Scientist: The target is an acetyltransferase-like protein from Trypanosoma, possibly a single domain of it: MPFIVRVCKGEDSDVLRDARSLRTLIFVGEQGVPTELEFDSKDGEATHFVVYEIQSESNQTTTTTPPLAVASARVRVVRDCGVYAYPSPVAKVERVCVRKEYRRRGCGNILMQAVEKYIEKTLKLPSVVLHAQVPIKLFYIQRGYTETSEEYLEANIPHICMSKI

The starting design is a 67-residue minibinder: QKNSWLRPGFDSSGPPLYDGLTEEEQEYVIVWSKINKELAKEANIKTEKDFKKYKKKLKKKVKEALQ

Predicted complex (target, then binder):
Amino acid sequence: MPFIVRVCKGEDSDVLRDARSLRTLIFVGEQGVPTELEFDSKDGEATHFVVYEIQSESNQTTTTTPPLAVASARVRVVRDCGVYAYPSPVAKVERVCVRKEYRRRGCGNILMQAVEKYIEKTLKLPSVVLHAQVPIKLFYIQRGYTETSEEYLEANIPHICMSKI
Amino acid sequence: QKNSWLRPGFDSSGPPLYDGLTEEEQEYVIVWSKINKELAKEANIKTEKDFKKYKKKLKKKVKEALQ
């Protein structure tokens, strides 16, 4: 099944709704993250990416069978790490999640390829930072990210900061 | 600085992804995630010392499970 990526900048749209639905299913439902932490009022300033799987075309009625949203991420441009200001703006990738059944299907790579292309070509920023839950670290290492912190606790889940130039 | 082990909010990049991982790496991620979920149910982490103990316990249990 082919995958496609749709992008929206922080406005009320089907793409943002799908992103928030995925984040609720995965972070709140599966991981138990409190709803008030997941909904943090930063969606308006972010660019949102959603990976969709095109559903089987049993009758080829494209207007009545929406694609399935399977992965999402958001990107913000930040000027500090919370401790010190960066010399120039940095892209921060947040809320990366993939539907459980799709975590071995290449959706993560498709998502991050779109995100990184946007950062490079549209934002024209050379660096990417993110807060990785410890198990997802190996995925990011494969994509050329390196660790930039010790482990810390965020929302009761061990995390590590990572960056890619 | 004294809160480097604990951060507020949720800027997280999510649950495990297996794209590009070897079978050994996938097993590590699966085992780590299962054990972490079990330990987190009983954890009462209030200090950096508590977190360091939690990490040591998690690492030990993961190592034992992969033997």

Where do they meet?

Colleague: A long binder loop runs past target Leu153, between the strands bearing Glu94 and His131, and out by Arg103. The binder's first helix lies against target Pro135 and Leu138, its second against Glu151 to Leu153. All structures and binding changes here come from computation, not measurement.

Scientist: The first candidate changes binder Glu25 to Gln, in the first helix, against target Leu138. What happens?

Colleague: Computed binding stays level. Gln makes the same contact, so the charge seems unimportant there.

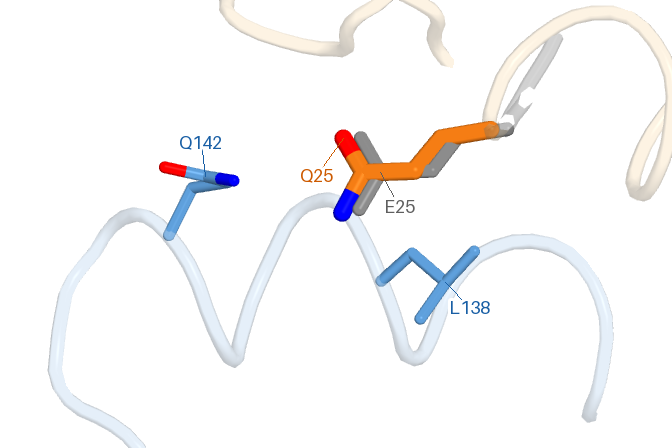
Glu25 to Gln near target Leu138 and Gln142, with the old side chain gray, the new orange and target residues blue. Here and below, any dashes link polar atoms that lie close in one sampled model; only those that persist from model to model count as bonds in the text.

Scientist: Binder Asp11, in the loop, forms salt bridges with target Lys42 and Lys92 but sits near acidic Asp40 and Glu94. What about Asp11 to Glu?

Colleague: Computed binding hardly moves. Glu also reaches target Arg76 but remains near Glu94, so attraction and repulsion may stay balanced.

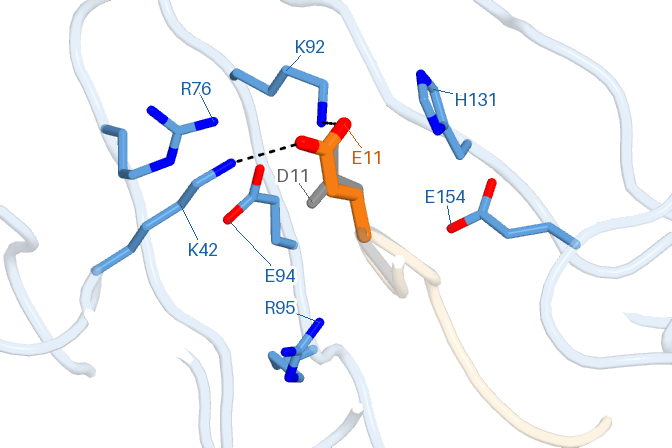
Asp11 to Glu among target Lys42, Arg76, Lys92 and Glu94.

Scientist: And Ser13 to Ala? This loop serine touches target Val96 and hydrogen-bonds to Tyr140 and the backbones of His131 and Gln133.

Colleague: Computed binding goes up, making this the best design so far. Ala adds contact with target Leu130, and its backbone bonds to His131 and Tyr140. This largely hydrophobic pocket probably suits a methyl better than a hydroxyl.

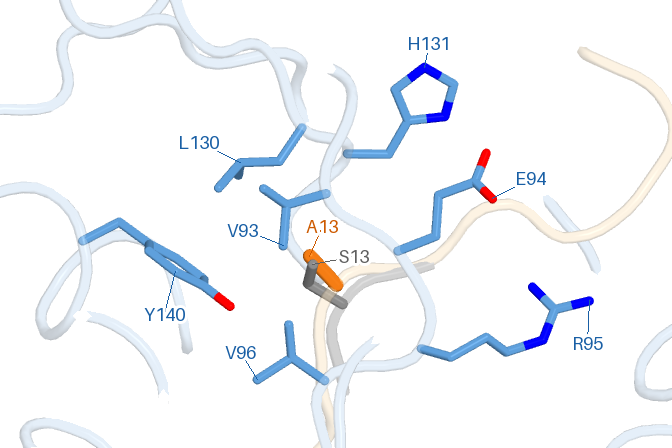
Ser13 to Ala beside target Val96, Leu130 and Tyr140.

Scientist: With Ala13 in place, how does Asp11 to Glu fare? Asp still pairs with target Lys42 and Lys92.

Colleague: Computed binding is essentially unchanged. Glu again adds Arg76 without escaping Glu94, and Asp stays.

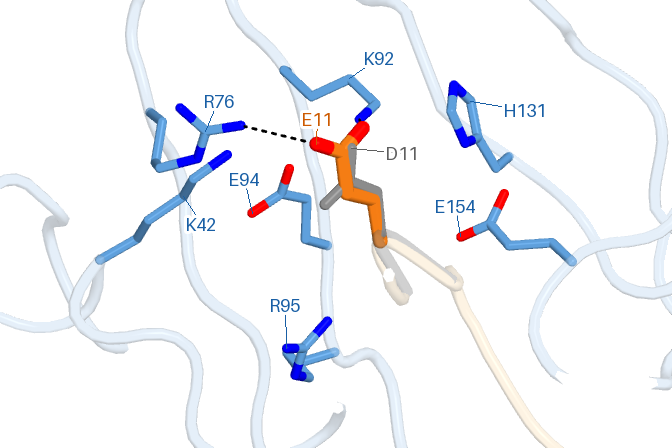
Asp11 to Glu near target Lys42, Arg76, Lys92 and Glu94.

Scientist: Binder Leu6, early in the loop, rests on target Leu153. What does Leu6 to His do?

Colleague: It leaves computed binding where it was. His rests there too, suggesting this contact tolerates some polarity.

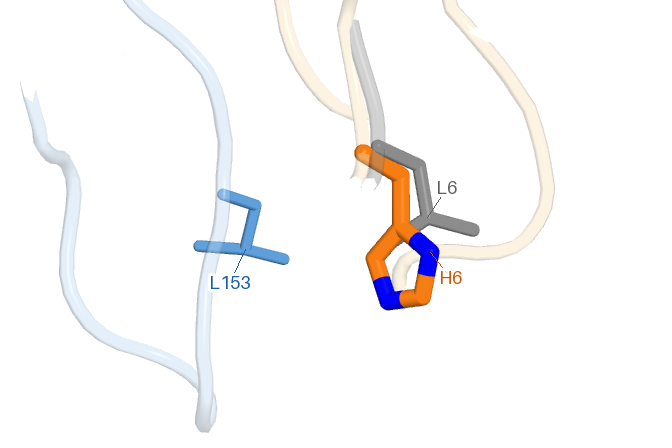
Leu6 to His beside target Leu153.

Scientist: What about Trp32 to Met? In the first helix, Trp covers target Val134, Pro135, Ile157 and Pro158.

Colleague: Computed binding goes down, so Trp stays. Met reaches only Pro135, and binder Ala13 and Gly14 lose hydrogen bonds. A slim chain probably cannot cover this hydrophobic patch as the broad ring does.

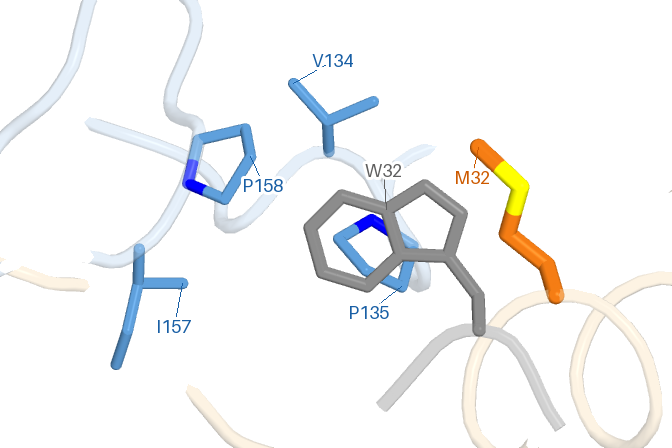
Trp32 to Met by target Val134, Pro135, Ile157 and Pro158.

Scientist: Binder Tyr54, in the second helix, just grazes target Pro158. And Tyr54 to Phe?

Colleague: There is no real shift in computed binding. Phe settles against Pro158, but neither that contact nor the hydroxyl appears to matter much.

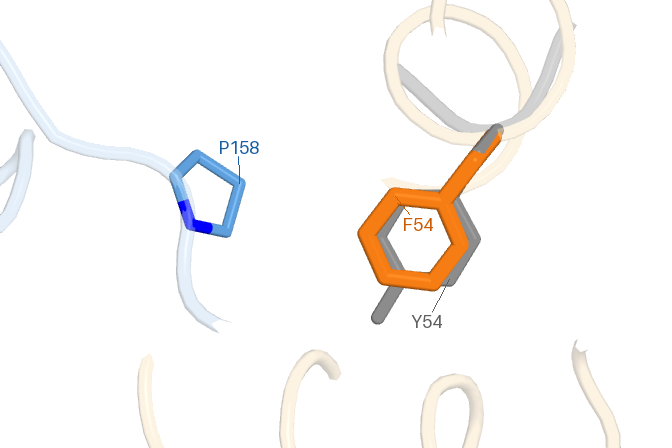
Tyr54 to Phe near target Pro158.

Scientist: How about Ser4 to Ala, where the loop only brushes target Tyr152?

Colleague: Computed binding holds steady. Ala is just as peripheral, which probably explains it.

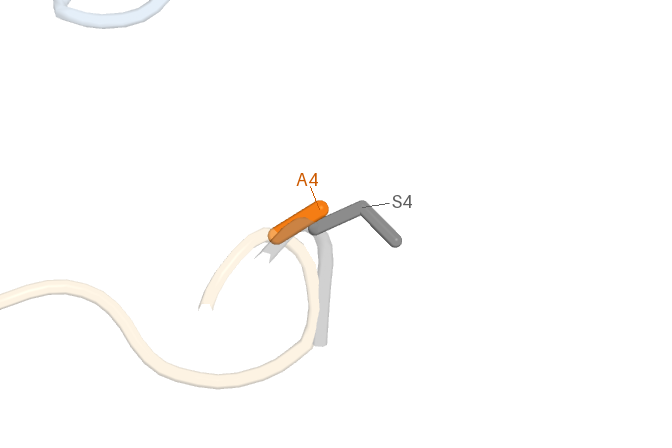
Ser4 to Ala, with no target residue close enough to draw.

Scientist: Binder Leu21, just before the first helix, leans on target Leu138. What comes of Leu21 to Ile?

Colleague: Much the same computed binding. Ile keeps that contact and its backbone bonds to target Arg104, while binder Gly20 loses a bond to Gln142, perhaps an even trade.

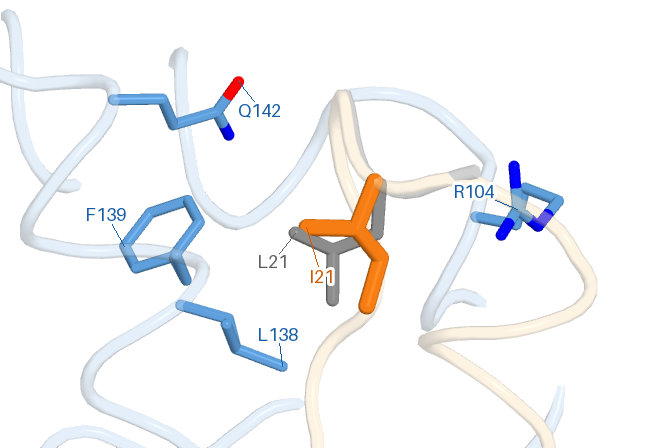
Leu21 to Ile near target Arg104, Leu138 and Gln142.

Scientist: In the loop, the backbone of binder Pro16 hydrogen-bonds to target Arg103. What about Pro16 to Asp?

Colleague: Computed binding is flat. Asp forms a salt bridge with Arg103 but approaches target Glu30, and nearby backbone bonds disappear, which may cancel the gain.

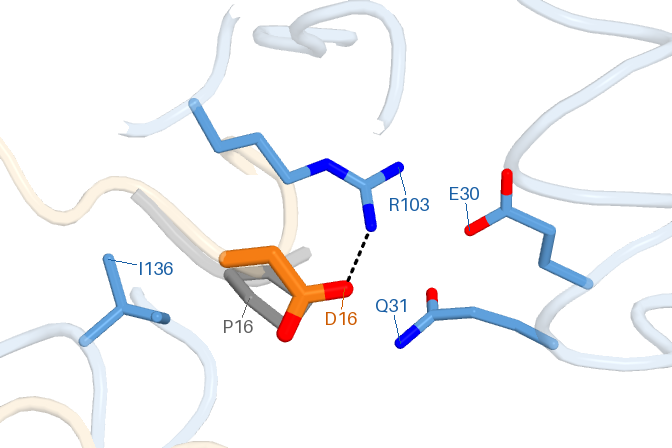
Pro16 to Asp near target Glu30 and Arg103.

Scientist: And Ser12 to Asn? This loop serine hydrogen-bonds to target Gln133, His159 and the Arg95 backbone.

Colleague: Computed binding goes down sharply, and Ser stays. Asn keeps the other bonds but loses the one to His159. The spot probably needs a small hydroxyl and has little room for an amide.

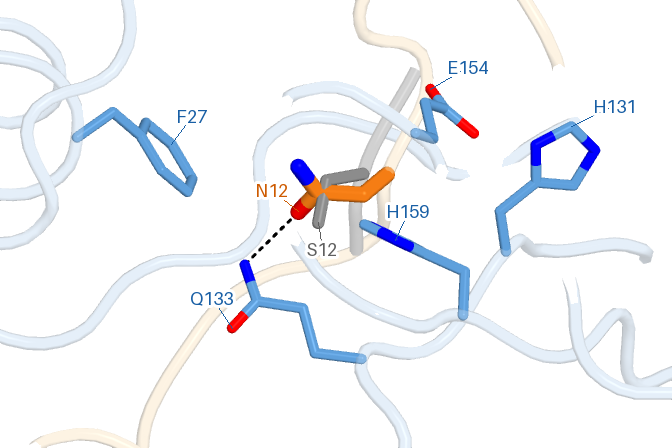
Ser12 to Asn beside target Gln133 and His159.

Scientist: Binder Phe51, in the second helix, lies across target Glu151, Tyr152 and Leu153. What does Phe51 to Leu give?

Colleague: A large drop in computed binding, so Phe remains. Leu loses only Glu151, which hardly explains so much. The flat ring may fit this strand better, or brace the binder's own fold.

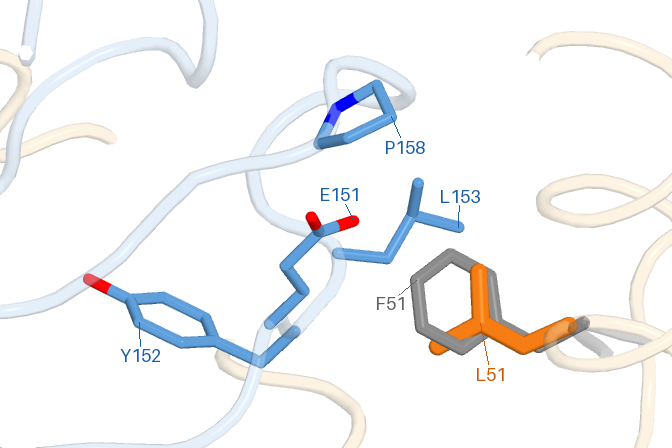
Phe51 to Leu against target Glu151, Tyr152 and Leu153.

Scientist: What about Tyr18 to Leu, where the loop lies along target Arg103 and Arg104?

Colleague: Computed binding barely changes. Leu touches both arginines and keeps the backbone bond to Arg103, so a ring seems optional.

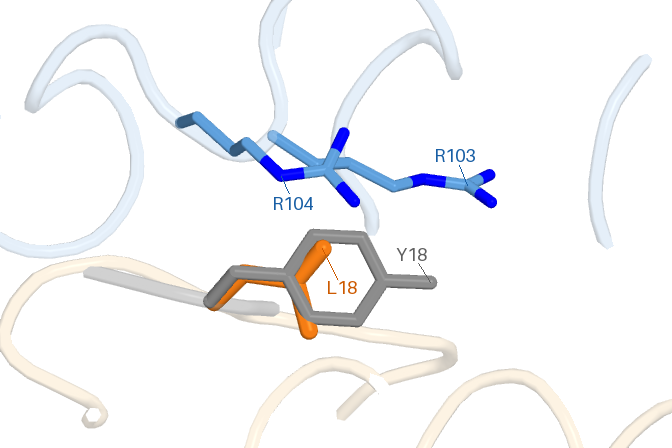
Tyr18 to Leu beside target Arg103 and Arg104.

Scientist: Binder Trp5, in the loop, pairs its backbone with that of target Leu153. And Trp5 to Met?

Colleague: Computed binding goes down, so Trp is kept. The backbone bond survives, and the local contacts offer no explanation. Binder Trp32 loses touch with target Ile157, so the effect may be indirect.

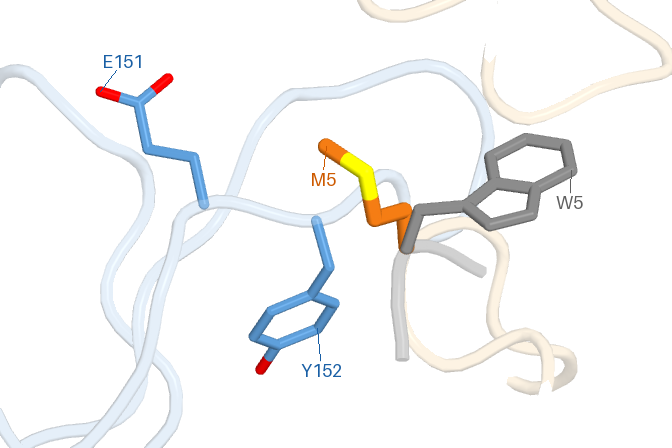
Trp5 to Met near target Glu151 and Tyr152.

Scientist: How does Pro15 to Ala fare? This loop proline touches target Ile26, Phe27, Gln31 and Cys97.

Colleague: Up goes computed binding, and Ala15 joins Ala13 in the best design so far. Ala keeps Phe27 and Cys97 and takes over from binder Gly14 in bonding to the target Val96 backbone. Unlike proline, it has a backbone NH to donate, which may seat the loop better.

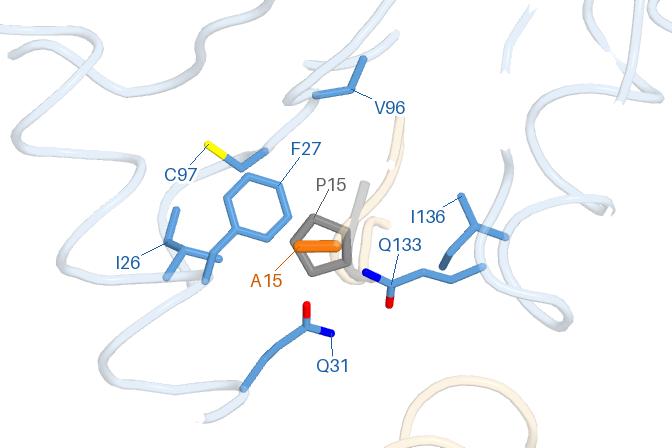
Pro15 to Ala near target Phe27, Val96 and Cys97.

Scientist: Next door, binder Pro16 still has its backbone bond to target Arg103. What about Pro16 to Tyr?

Colleague: Computed binding goes up, so Tyr16 enters the best design so far. It lies against target Ile26, Glu30 and Arg103. An uncharged ring probably suits this mixed surface, covering it without the repulsion Asp met.

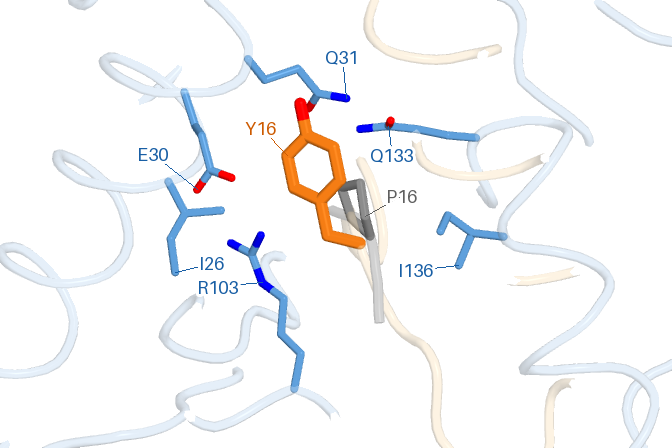
Pro16 to Tyr beside target Ile26, Glu30 and Arg103.

Scientist: On that design, binder Tyr18 still touches target Arg103 and Arg104. And Tyr18 to Phe?

Colleague: Computed binding is about the same. Phe keeps both contacts, so the hydroxyl looks dispensable, as it did with Leu.

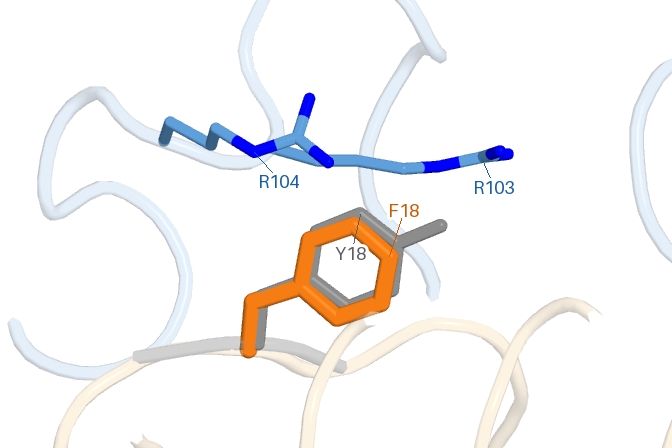
Tyr18 to Phe beside target Arg103 and Arg104.

Scientist: Binder Asp19, in the loop, touches target Gly106 and Phe139 and hydrogen-bonds to the Gly108 and Asn109 backbones. What does Asp19 to Lys do?

Colleague: Computed binding goes down, and Asp stays. Lys loses those bonds, touching only Gly106 and Asn109. Backbone NH groups at a helix's start, with arginines nearby, probably disfavor a positive charge.

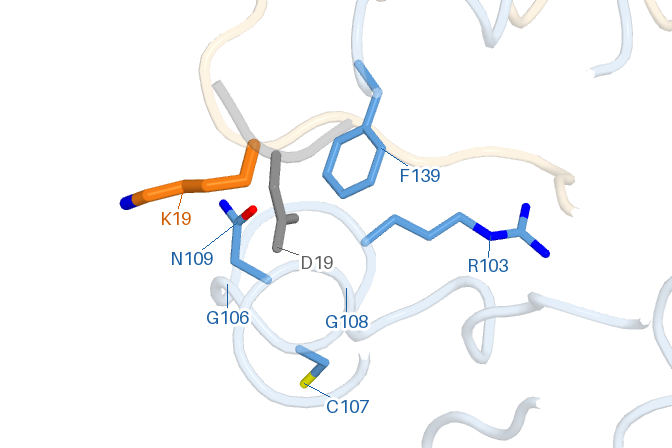
Asp19 to Lys near target Gly106, Gly108, Asn109 and Phe139.

Scientist: And Asp19 to Trp, replacing that same bonded aspartate?

Colleague: Computed binding holds level. Trp also gives up the bonds to Gly108 and Asn109, but lies against target Arg104, Arg105 and Gly106. That packing may compensate, so lost bonds alone need not explain the Lys result.

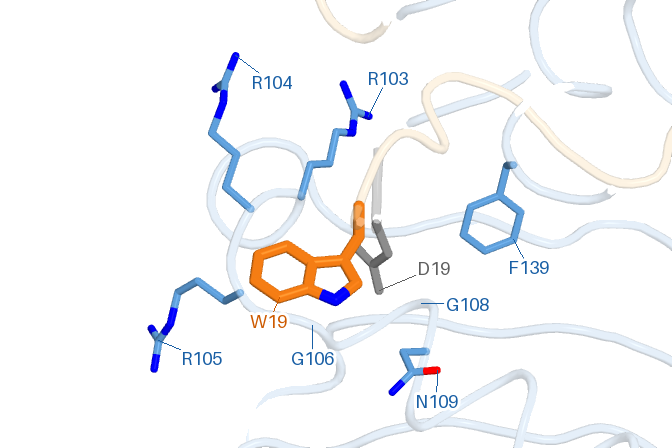
Asp19 to Trp near target Arg104, Arg105 and Gly106.

Scientist: Which design is best overall?

Colleague: The one carrying the substitutions Ser13 to Ala, Pro15 to Ala and Pro16 to Tyr, with computed binding far above the start: QKNSWLRPGFDSAGAYLYDGLTEEEQEYVIVWSKINKELAKEANIKTEKDFKKYKKKLKKKVKEALQ

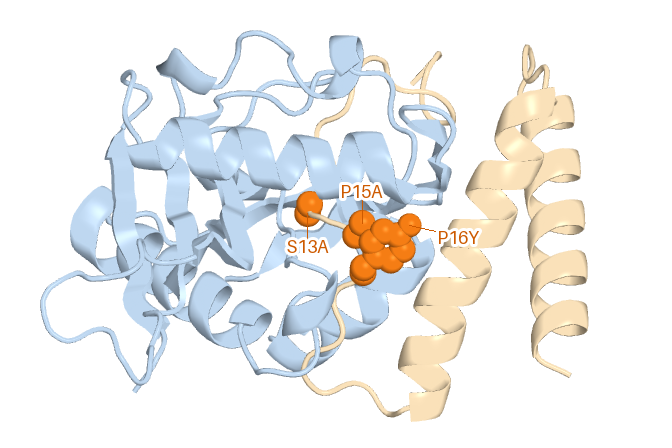
The final complex, target pale blue and binder pale orange, with side chains that differ from the start as orange spheres.

Scientist: So what does this target want from a binder?

Colleague: The predictions favor a closely fitted loop: Ser12 bonding to target Gln133 and His159, a small nonpolar Ala13 by Leu130 and Tyr140, Ala15 pairing with the Val96 backbone, and an aromatic Tyr16 against Ile26 and Arg103. They also favor large rings at binder Trp5, at Trp32 over the target's Pro135 patch, and at Phe51 along its Tyr152 strand.

Binder positions 4, 6, 18, 21, 25 and 54 tolerate the modest changes tried, 11 takes either acid, and 19 takes Asp or Trp. The predictions argue against enlarging Ser12, keeping proline at 15 or 16, putting a positive charge at 19, or trading Trp5, Trp32 or Phe51 for slimmer side chains.